The surface covered by this antibody Fv lay mostly along one helix of a bacterial RelE/ParE family toxin from a type II toxin-antitoxin system. A proline and charged residues marked the start of the helix, and hydrophobic side chains lay farther along.

Target sequence: MTYSVSIKQSAAKAIDKLPREDRLRIITAIDQLKINPIAGSVLKGEFSGLRRIRIGSYRVVYEVQEQKLVVLVVRIGHRREVYR

Starting Fv: VH: EVQLQESGPSLVKPSQTLSLTCSVTGDSINRGVWSWIRKFPGNKLEYMGYILNIGYEYYHPSLKSRISITRDTSKNQHYLQLSSVTTEDTATYYCANDGGTYWGEGTLVTVSA VL: DIVLTQSPATLSVTPGDSVSLSCRASQSIGNYLHWYQQKSHESPRLLIKYASTLESGIPSRFSGSGSGTDFTLSINSVETEDFGMYFCQQAYSDPTTFGGGTKLEIK

Modelled complex:
């Protein structure tokens, strides 16, 4: 089964300001979640039900919507900022 | 080991559409960013554009009205279409991944009447 | 577009010499600069990424330095297999662009 990937507008805007190379590395990693949606670590606490992948100093926070076969990217940002 | 190979015509007439195929072995084109680059006479390199699955594609602004990059994952191929060519489009065309670790061998395309 | 200016255009050396090739960007690009080698009738070969990181399989006689606008590729003790064209590429903004190249040739 293949998941589709959706990115919230706020997350997409967060990467528009990044250098090209960083943006493409992040987008490439997100695209691969359609093959392996559980690649990211499970988050706890306030972010329970979400997962995270790491790309250098950046983090991608996402939800796997198993019933819809959708990976929804909810936040993208620097590790110090993304969880606020 | 990943290998890329360009194929297509070596001679195209002005005003026609240049169509090239990049065949990829050793990796799936469902991963990564797949790009086209051309090298003009005089050693000038131009990055033409790339494609990704999640609604992102990029084309060089000077080519935007004439270029299309597409893929067929069942054949593990991606394609370049460049319409309305002129003699200024004569170049060696390469396919590559965006990170630049894998390049095709290149194919010389001459645009001539 | 970010312009990359490479100098010199041609560098003639004897095997065993050590050389430095320059790439200057028209605006700051951080360390988002890559170096390629292209020999006659071959495809470009990635040597250095992020200004100074040696690509796997590239001989240690190659090194890169610089950040911002001024970048250098150094070859310590040039070997006969090193002759050819060298290009820098900025990966900071689209369109990603290449320098005009430096030809390294035998004296």
């Amino acid at each position: 089964m293949t998941y589709s990937v959706s990115i919230k507008q706020s997350a997409a805007k967060a990467i528009d300001k990044l250098p090209r190379e960083d943006r493409l590395r992040i987008i490439t990693a997100i695209d691969q979640l359609k093959i392996n949606p559980i690649a990211g670590s499970v988050l706890k606490g306030e972010f329970s039900g979400l997962r995270r992948i790491r790309i250098g100093s950046y983090r991608v926070v996402y939800e796997v919507q198993e019933q819809k076969l959708v990976v929804l990217v909810v936040r993208i940002g620097h590790r110090r900022e993304v969880y606020r | 080991e990943v290998q890329l190979q360009e194929s297509g015509p070596s001679l195209v007439k002005p005003s026609q559409t240049l169509s090239l195929t990049c065949s990829v072995t050793g990796d799936s084109i469902n991963r990564g960013v797949w790009s086209w680059i051309r090298k003009f006479p005089g050693n000038k390199l131009e990055y033409m554009g790339y494609i990704l699955n999640i609604g992102y594609e990029y084309y060089h602004p000077s080519l935007k009205s004439r270029i299309s990059i597409t893929r067929d994952t069942s054949k593990n191929q991606h394609y370049l279409q460049l319409s309305s060519v002129t003699t200024e489009d004569t170049a060696t065309y390469y396919c590559a991944n965006d990170g630049g670790t894998y390049w095709g061998e290149g194919t010389l395309v001459t645009v001539s009447a | 577009d970010i312009v990359l200016t490479q100098s010199p255009a041609t560098l003639s050396v004897t095997p065993g010499d050590s050389v430095s090739l320059s790439c200057r960007a028209s605006q700051s690009i951080g360390n988002y600069l890559h170096w390629y080698q292209q020999k006659s009738h071959e495809s470009p070969r990635l040597l250095i990424k992020y200004a100074s990181t040696l690509e796997s399989g590239i001989p240690s006689r190659f090194s890169g330095s610089g950040s911002g606008t001024d970048f250098t590729l150094s070859i310590n003790s040039v070997e006969t297999e090193d002759f050819g064209m060298y290009f820098c590429q900025q990966a900071y903004s689209d369109p990603t662009t290449f320098g005009g190249g430096t030809k390294l040739e035998i004296k």

Binder residues are labelled heavy or light, and all others belong to the target. Numbering is sequential along each chain. Nothing was measured, as every structure and binding outcome was a computed prediction. Each mutant was made from, and compared with, the best design so far, called the baseline.

## Mutant 1

Following heavy D98L and light Y32F, the Fv was predicted to bind far more weakly. Heavy Asp98 had formed a salt bridge with Arg20, and light Tyr32 a hydrogen bond with Asp22. Neither replacement could make these bonds, so either loss may have mattered, but the mutant could not be placed reliably.

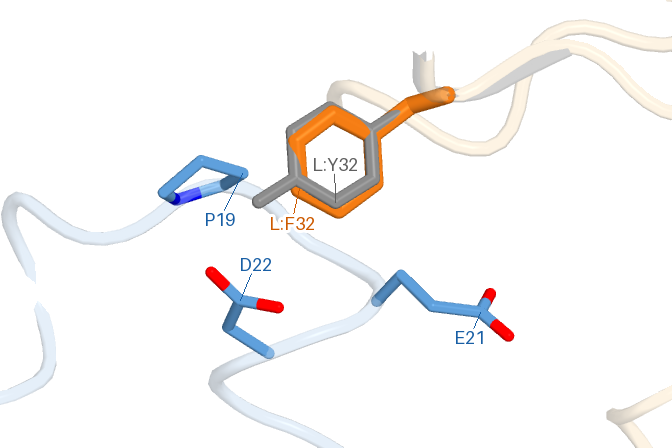
Light Y32F is overlaid on the baseline pose, with the old side chain gray, the new one orange, and target Pro19, Glu21 and Asp22 blue. Throughout, dashed lines are the polar contacts of just the one model drawn; the text counts only contacts that most of the models share.

## Mutant 2

Consider heavy N53F with light Y32R, which greatly worsened predicted binding. Heavy Asn53 had rested against Lys34, and light Tyr32 against Pro19, Glu21 and Asp22. Arginine's charge suited these acids, yet no dependable complex emerged, leaving the cause unresolved.

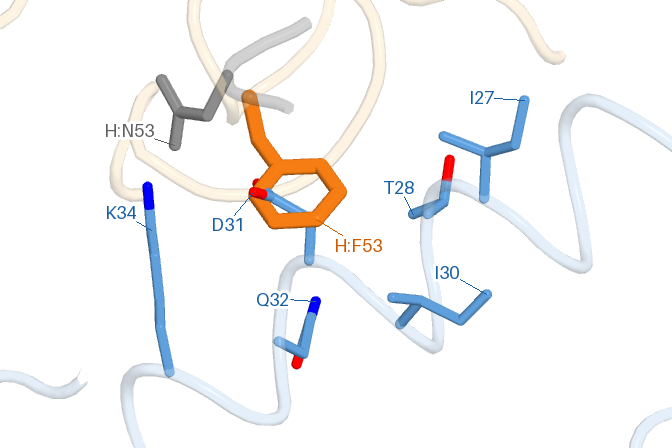
Heavy N53F is overlaid on the baseline pose near Asp31, Gln32 and Lys34.

## Mutant 3

Heavy G32A was essentially binding-neutral in the model. Glycine had grazed Thr28 and Gln32, whereas alanine grazed only Thr28. A new backbone hydrogen bond between heavy Asn30 and Gln32 brought no evident benefit.

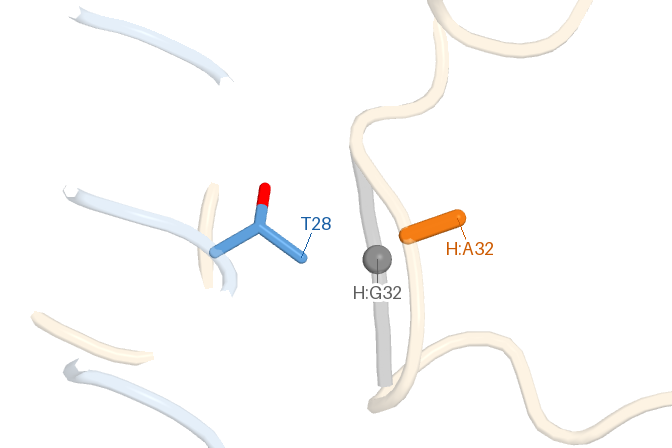
Heavy G32A appears beside Thr28.

## Mutant 4

Think of heavy G32P with light Y32N/Y92S as a large downgrade to predicted binding. Both light tyrosines had lain against Pro19. Losing their rings, or restricting the heavy loop with proline, may have been responsible, but the mutant's placement was too uncertain to tell.

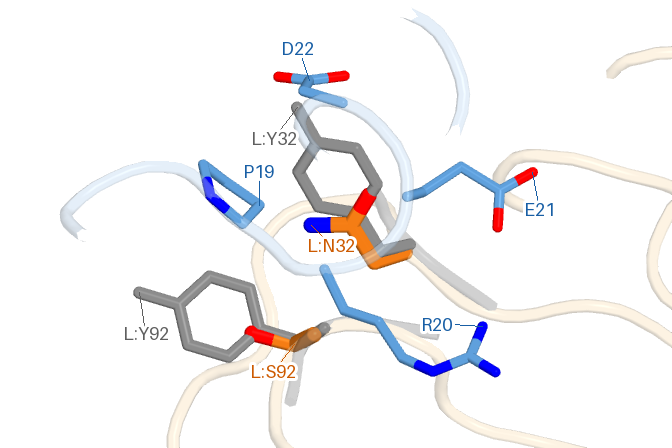
Light Y32N/Y92S is overlaid on the baseline pose beside Pro19 through Asp22.

## Mutant 5

For predicted binding, heavy N30T was inconsequential. Asparagine had only brushed Asp31 and Lys34, and threonine still brushed Asp31, so little seemed to be at stake.

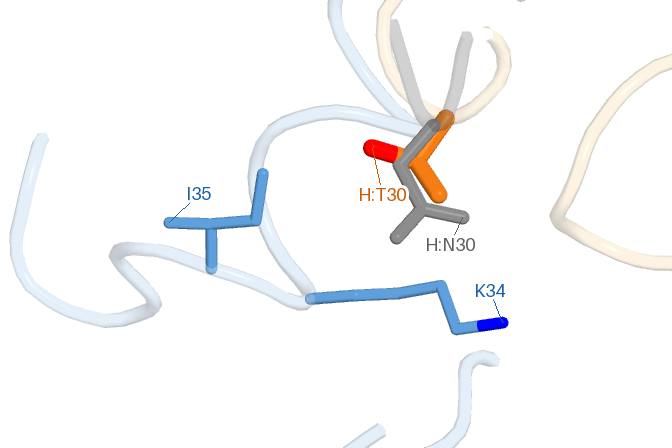
Heavy N30T appears near Lys34 and Ile35.

## Mutant 6

Following light S93Y, the Fv was predicted to bind more strongly. Serine and tyrosine both made only marginal contact with Arg20, so the contacts did not explain the gain. This mutant replaced the starting design as the baseline.

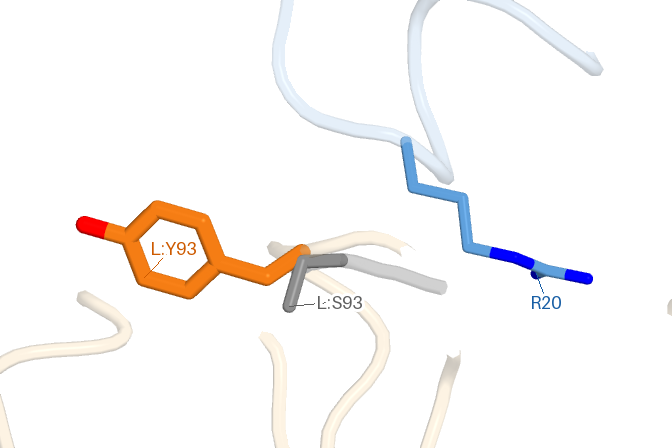
Light S93Y is shown with Arg20.

## Mutant 7

Consider heavy Y56T, which left predicted binding about the same and was not kept. Tyrosine had leaned on Ile27, while threonine made no lasting contact, suggesting that this packing was dispensable.

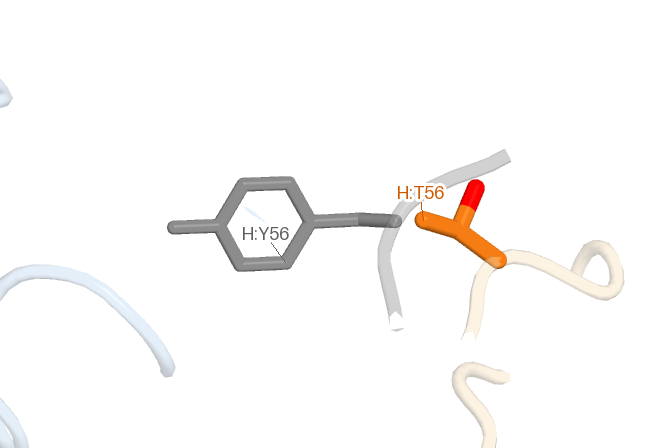
Heavy Y56T is shown with the baseline overlaid on the mutant's pose.

## Mutant 8

Heavy D98E with light Y32R/T96N was a large loss for predicted binding. Heavy Asp98 and light Thr96 had both engaged Arg20, and glutamate kept the charge but lengthened the side chain. No reliable complex resulted, as with every earlier mutant lacking light Tyr32, although none changed that residue alone.

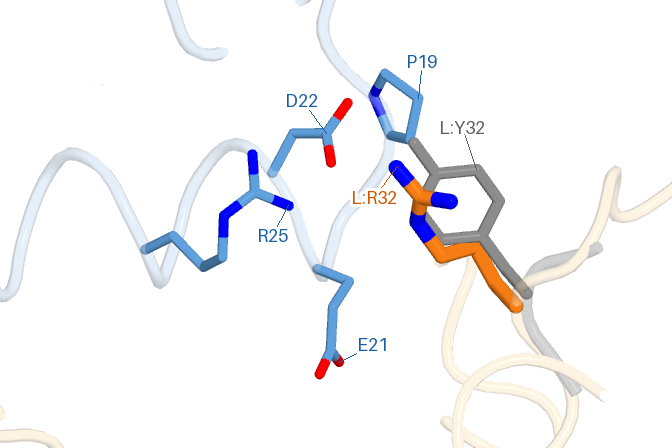
Light Y32R is overlaid on the baseline pose beside Pro19, Glu21, Asp22 and Arg25.

## Mutant 9

Think of light Y93F as neutral for predicted binding. Both rings merely skimmed Arg20, so the hydroxyl appeared unnecessary. The baseline kept tyrosine.

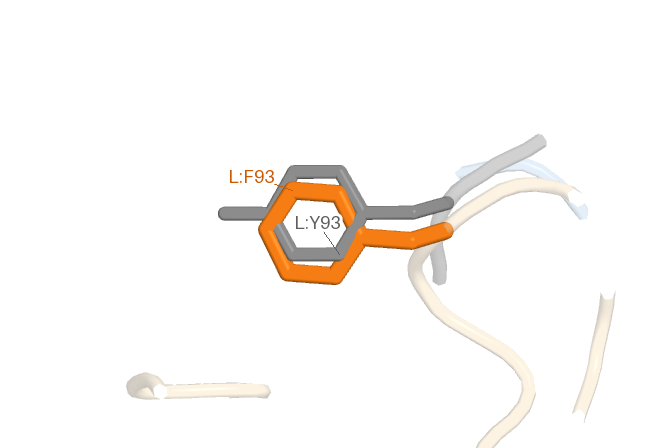
Light Y93F is shown with no target residue near enough to draw.

## Mutant 10

For predicted binding, heavy G32L/Y56S with light Y93N was harmful. The heavy mutations gave up a faint contact with Thr28 and packing against Ile27, while light Asn93 still grazed Arg20. Since heavy Y56T had been tolerated, losing the beneficial ring at light 93 was a plausible cause, though not an isolated one.

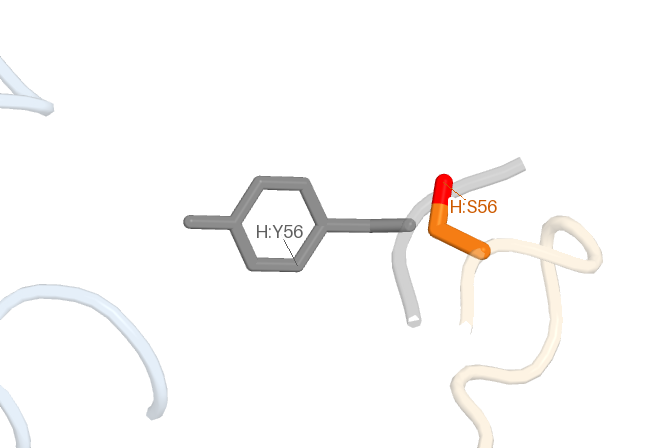
Heavy Y56S is shown with the baseline overlaid on the mutant's pose.

## Mutant 11

Following heavy Y50S/Y56R and light Y92F, the Fv was predicted to bind about as strongly as before. Heavy Ser50 lost the tyrosine's packing against Leu24, but heavy Arg56 stayed against Ile27 and added a salt bridge to Asp31, perhaps in compensation. Light Phe92 preserved the contacts with Pro19 and Arg20. The baseline was unchanged.

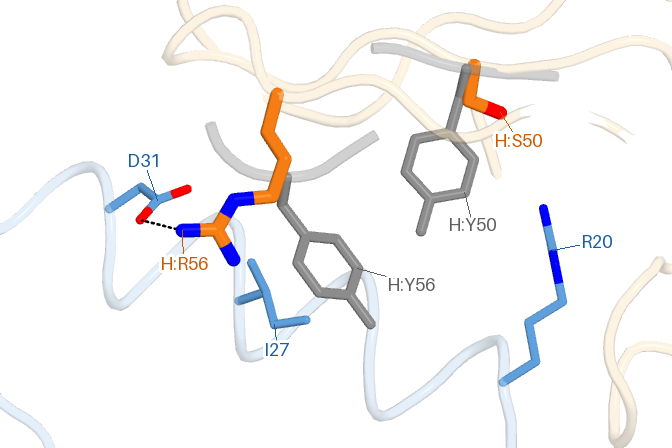
Heavy Y50S/Y56R appears with Arg20, Ile27 and Asp31, the baseline overlaid on the mutant's pose.

## Mutant 12

Consider heavy Y56L with light Y32F/Y92F, which worsened predicted binding. All three replacements retained their packing, but light Phe32 lacked the hydroxyl that had bonded to Asp22. That bond was the likeliest explanation, because the other two positions had already tolerated change.

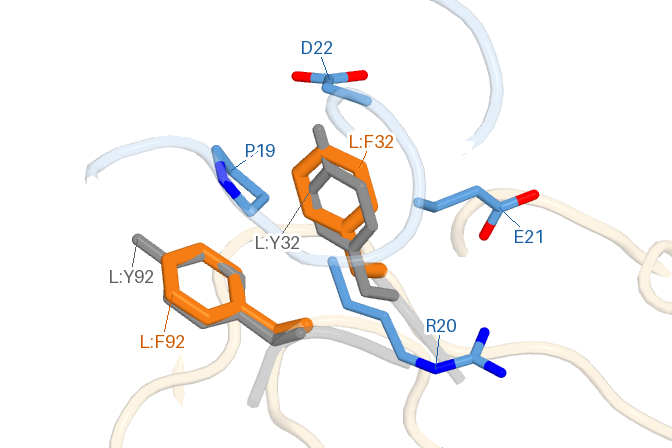
Light Y32F/Y92F appears beside Pro19 through Asp22.

## Mutant 13

Heavy I54L with light Y92K was a gain for predicted binding, and both entered the baseline. In the previous baseline, heavy Ile54 had rested against Asp31. Leucine, which branches farther from the backbone, also reached Val5 and Ile30. Light Lys92 kept the tyrosine's contacts, so the added hydrophobic packing offered a likely explanation, although neither mutation was tested alone.

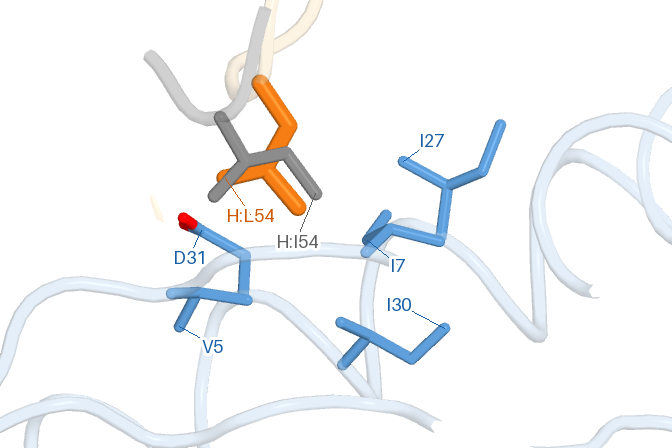
Heavy I54L is shown among Val5, Ile7, Ile27, Ile30 and Asp31.

## Mutant 14

Think of heavy G32K as a neutral mutation for modelled binding. Lysine, like glycine, scarcely met Thr28, consistent with a peripheral position. It was not retained.

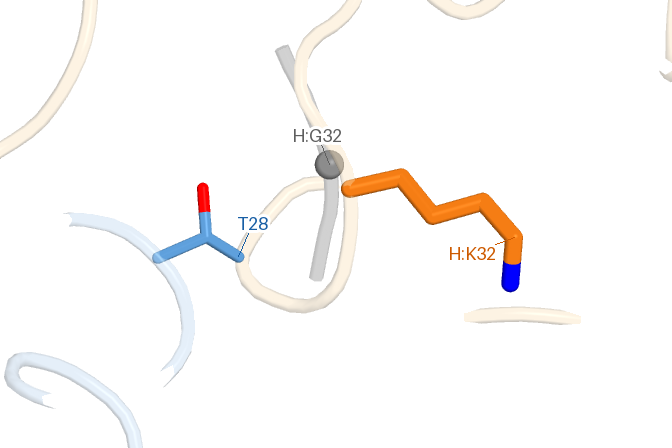
Heavy G32K appears beside Thr28.

## Mutant 15

For predicted binding, light A91V/K92Y/T96S was beneficial, and it became the baseline. Each position kept its partners: light Val91 met Glu21, light Tyr92 met Pro19 and Arg20, and light Ser96 met Arg20. Elsewhere, heavy Leu52 gained packing against Leu24, and the backbone hydrogen bond of heavy Asn30 moved from Gln32 to Lys34. However, Glu21 lost a hydrogen bond to light His34 and lay nearer the like-charged heavy Asp98. The Fv may have settled into a better overall fit, but no single mutation could be credited.

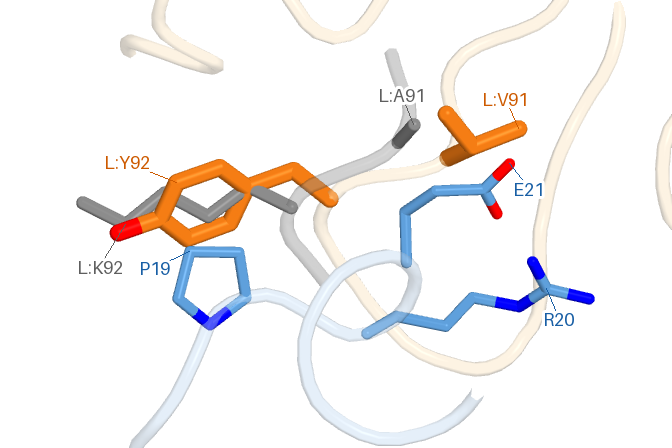
Light A91V/K92Y is shown with Pro19, Arg20 and Glu21.

## Mutant 16

Following heavy L52E and light Y92V, the Fv was predicted to bind far more weakly. Heavy Leu52 had covered Leu24 and Ile27. Glutamate lost the Leu24 contact and brought negative charge close to Asp31. Light Val92 kept the tyrosine's contacts, so suspicion fell on the acid, probably ill suited to a hydrophobic patch bordered by another acid.

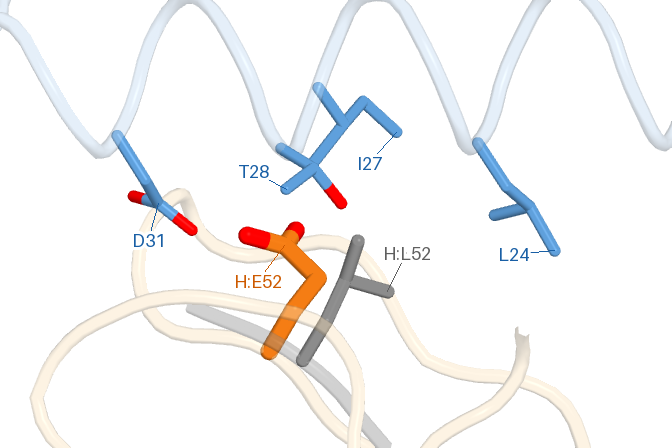
Heavy L52E appears among Leu24, Ile27, Thr28 and Asp31.

## Mutant 17

Consider heavy R31L/Y56G with light Y92F, which worsened predicted binding. Heavy Leu31 lost the arginine's glancing contacts with Asp31 and Gln32, heavy Gly56 could not reach Ile27, and light Phe92 kept its partners. Heavy Leu52 and Asn53 also lost packing against Leu24 and Asp31, respectively. Glycine may have loosened their loop, outweighing new contacts elsewhere, but the cause was not isolated.

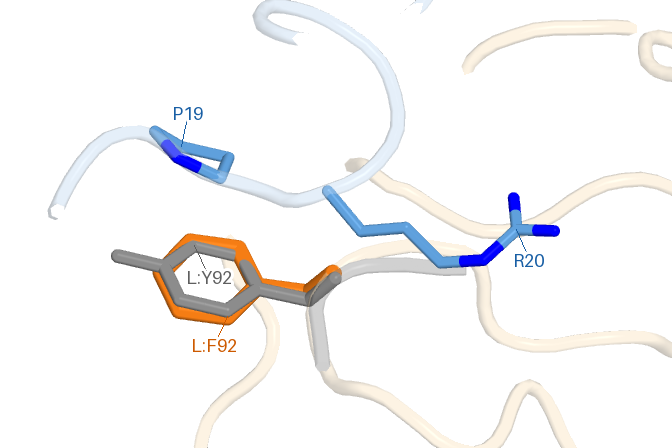
Light Y92F is shown beside Pro19 and Arg20.

## What the predictions favored

The best design was mutant 15, which carried heavy I54L and light A91V/S93Y/T96S. Its interface was modelled with confidence, and its predicted binding was far better than that of the starting Fv.

Final Fv: VH: EVQLQESGPSLVKPSQTLSLTCSVTGDSINRGVWSWIRKFPGNKLEYMGYILNLGYEYYHPSLKSRISITRDTSKNQHYLQLSSVTTEDTATYYCANDGGTYWGEGTLVTVSA VL: DIVLTQSPATLSVTPGDSVSLSCRASQSIGNYLHWYQQKSHESPRLLIKYASTLESGIPSRFSGSGSGTDFTLSINSVETEDFGMYFCQQVYYDPSTFGGGTKLEIK

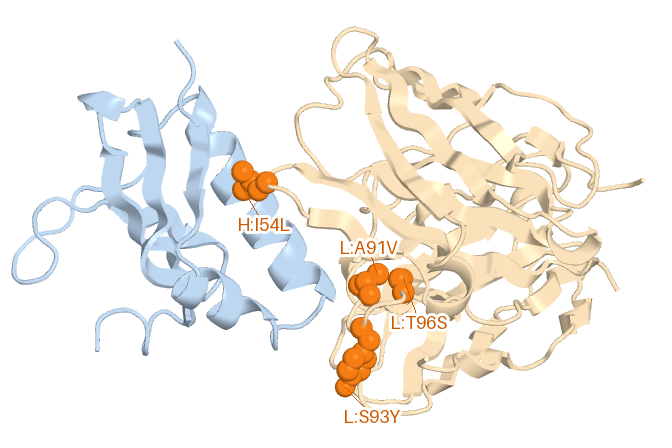
The final complex is shown with the target pale blue, the binder pale orange, and side chains that differ from the start as orange spheres.

At the charged end of the helix, the predictions favored keeping a polar network. Acids at heavy 98 and light 94 paired with Arg20, while tyrosines at heavy 47, light 50 and light 32 hydrogen-bonded to Arg20, Glu21 and Asp22, respectively. Of these, only heavy 98 and light 32 were varied, always alongside other mutations and always with poorer predicted binding. Light 91 and 92 formed backbone hydrogen bonds that survived several side-chain changes, with valine and tyrosine in the best design. An aromatic ring was favored at light 93, for reasons the contacts did not reveal.

Farther along, the predictions favored hydrophobic side chains, with leucine at heavy 52 over Leu24 and Ile27, and leucine at heavy 54 against Val5 and Ile30. Heavy 30, 32 and 56 tolerated the single mutations tried but gained nothing from them. The changes to avoid, all inferred from combined mutations, were removing the ring or hydroxyl of light Tyr32, replacing heavy Asp98, and placing an acid at heavy 52 beside Asp31.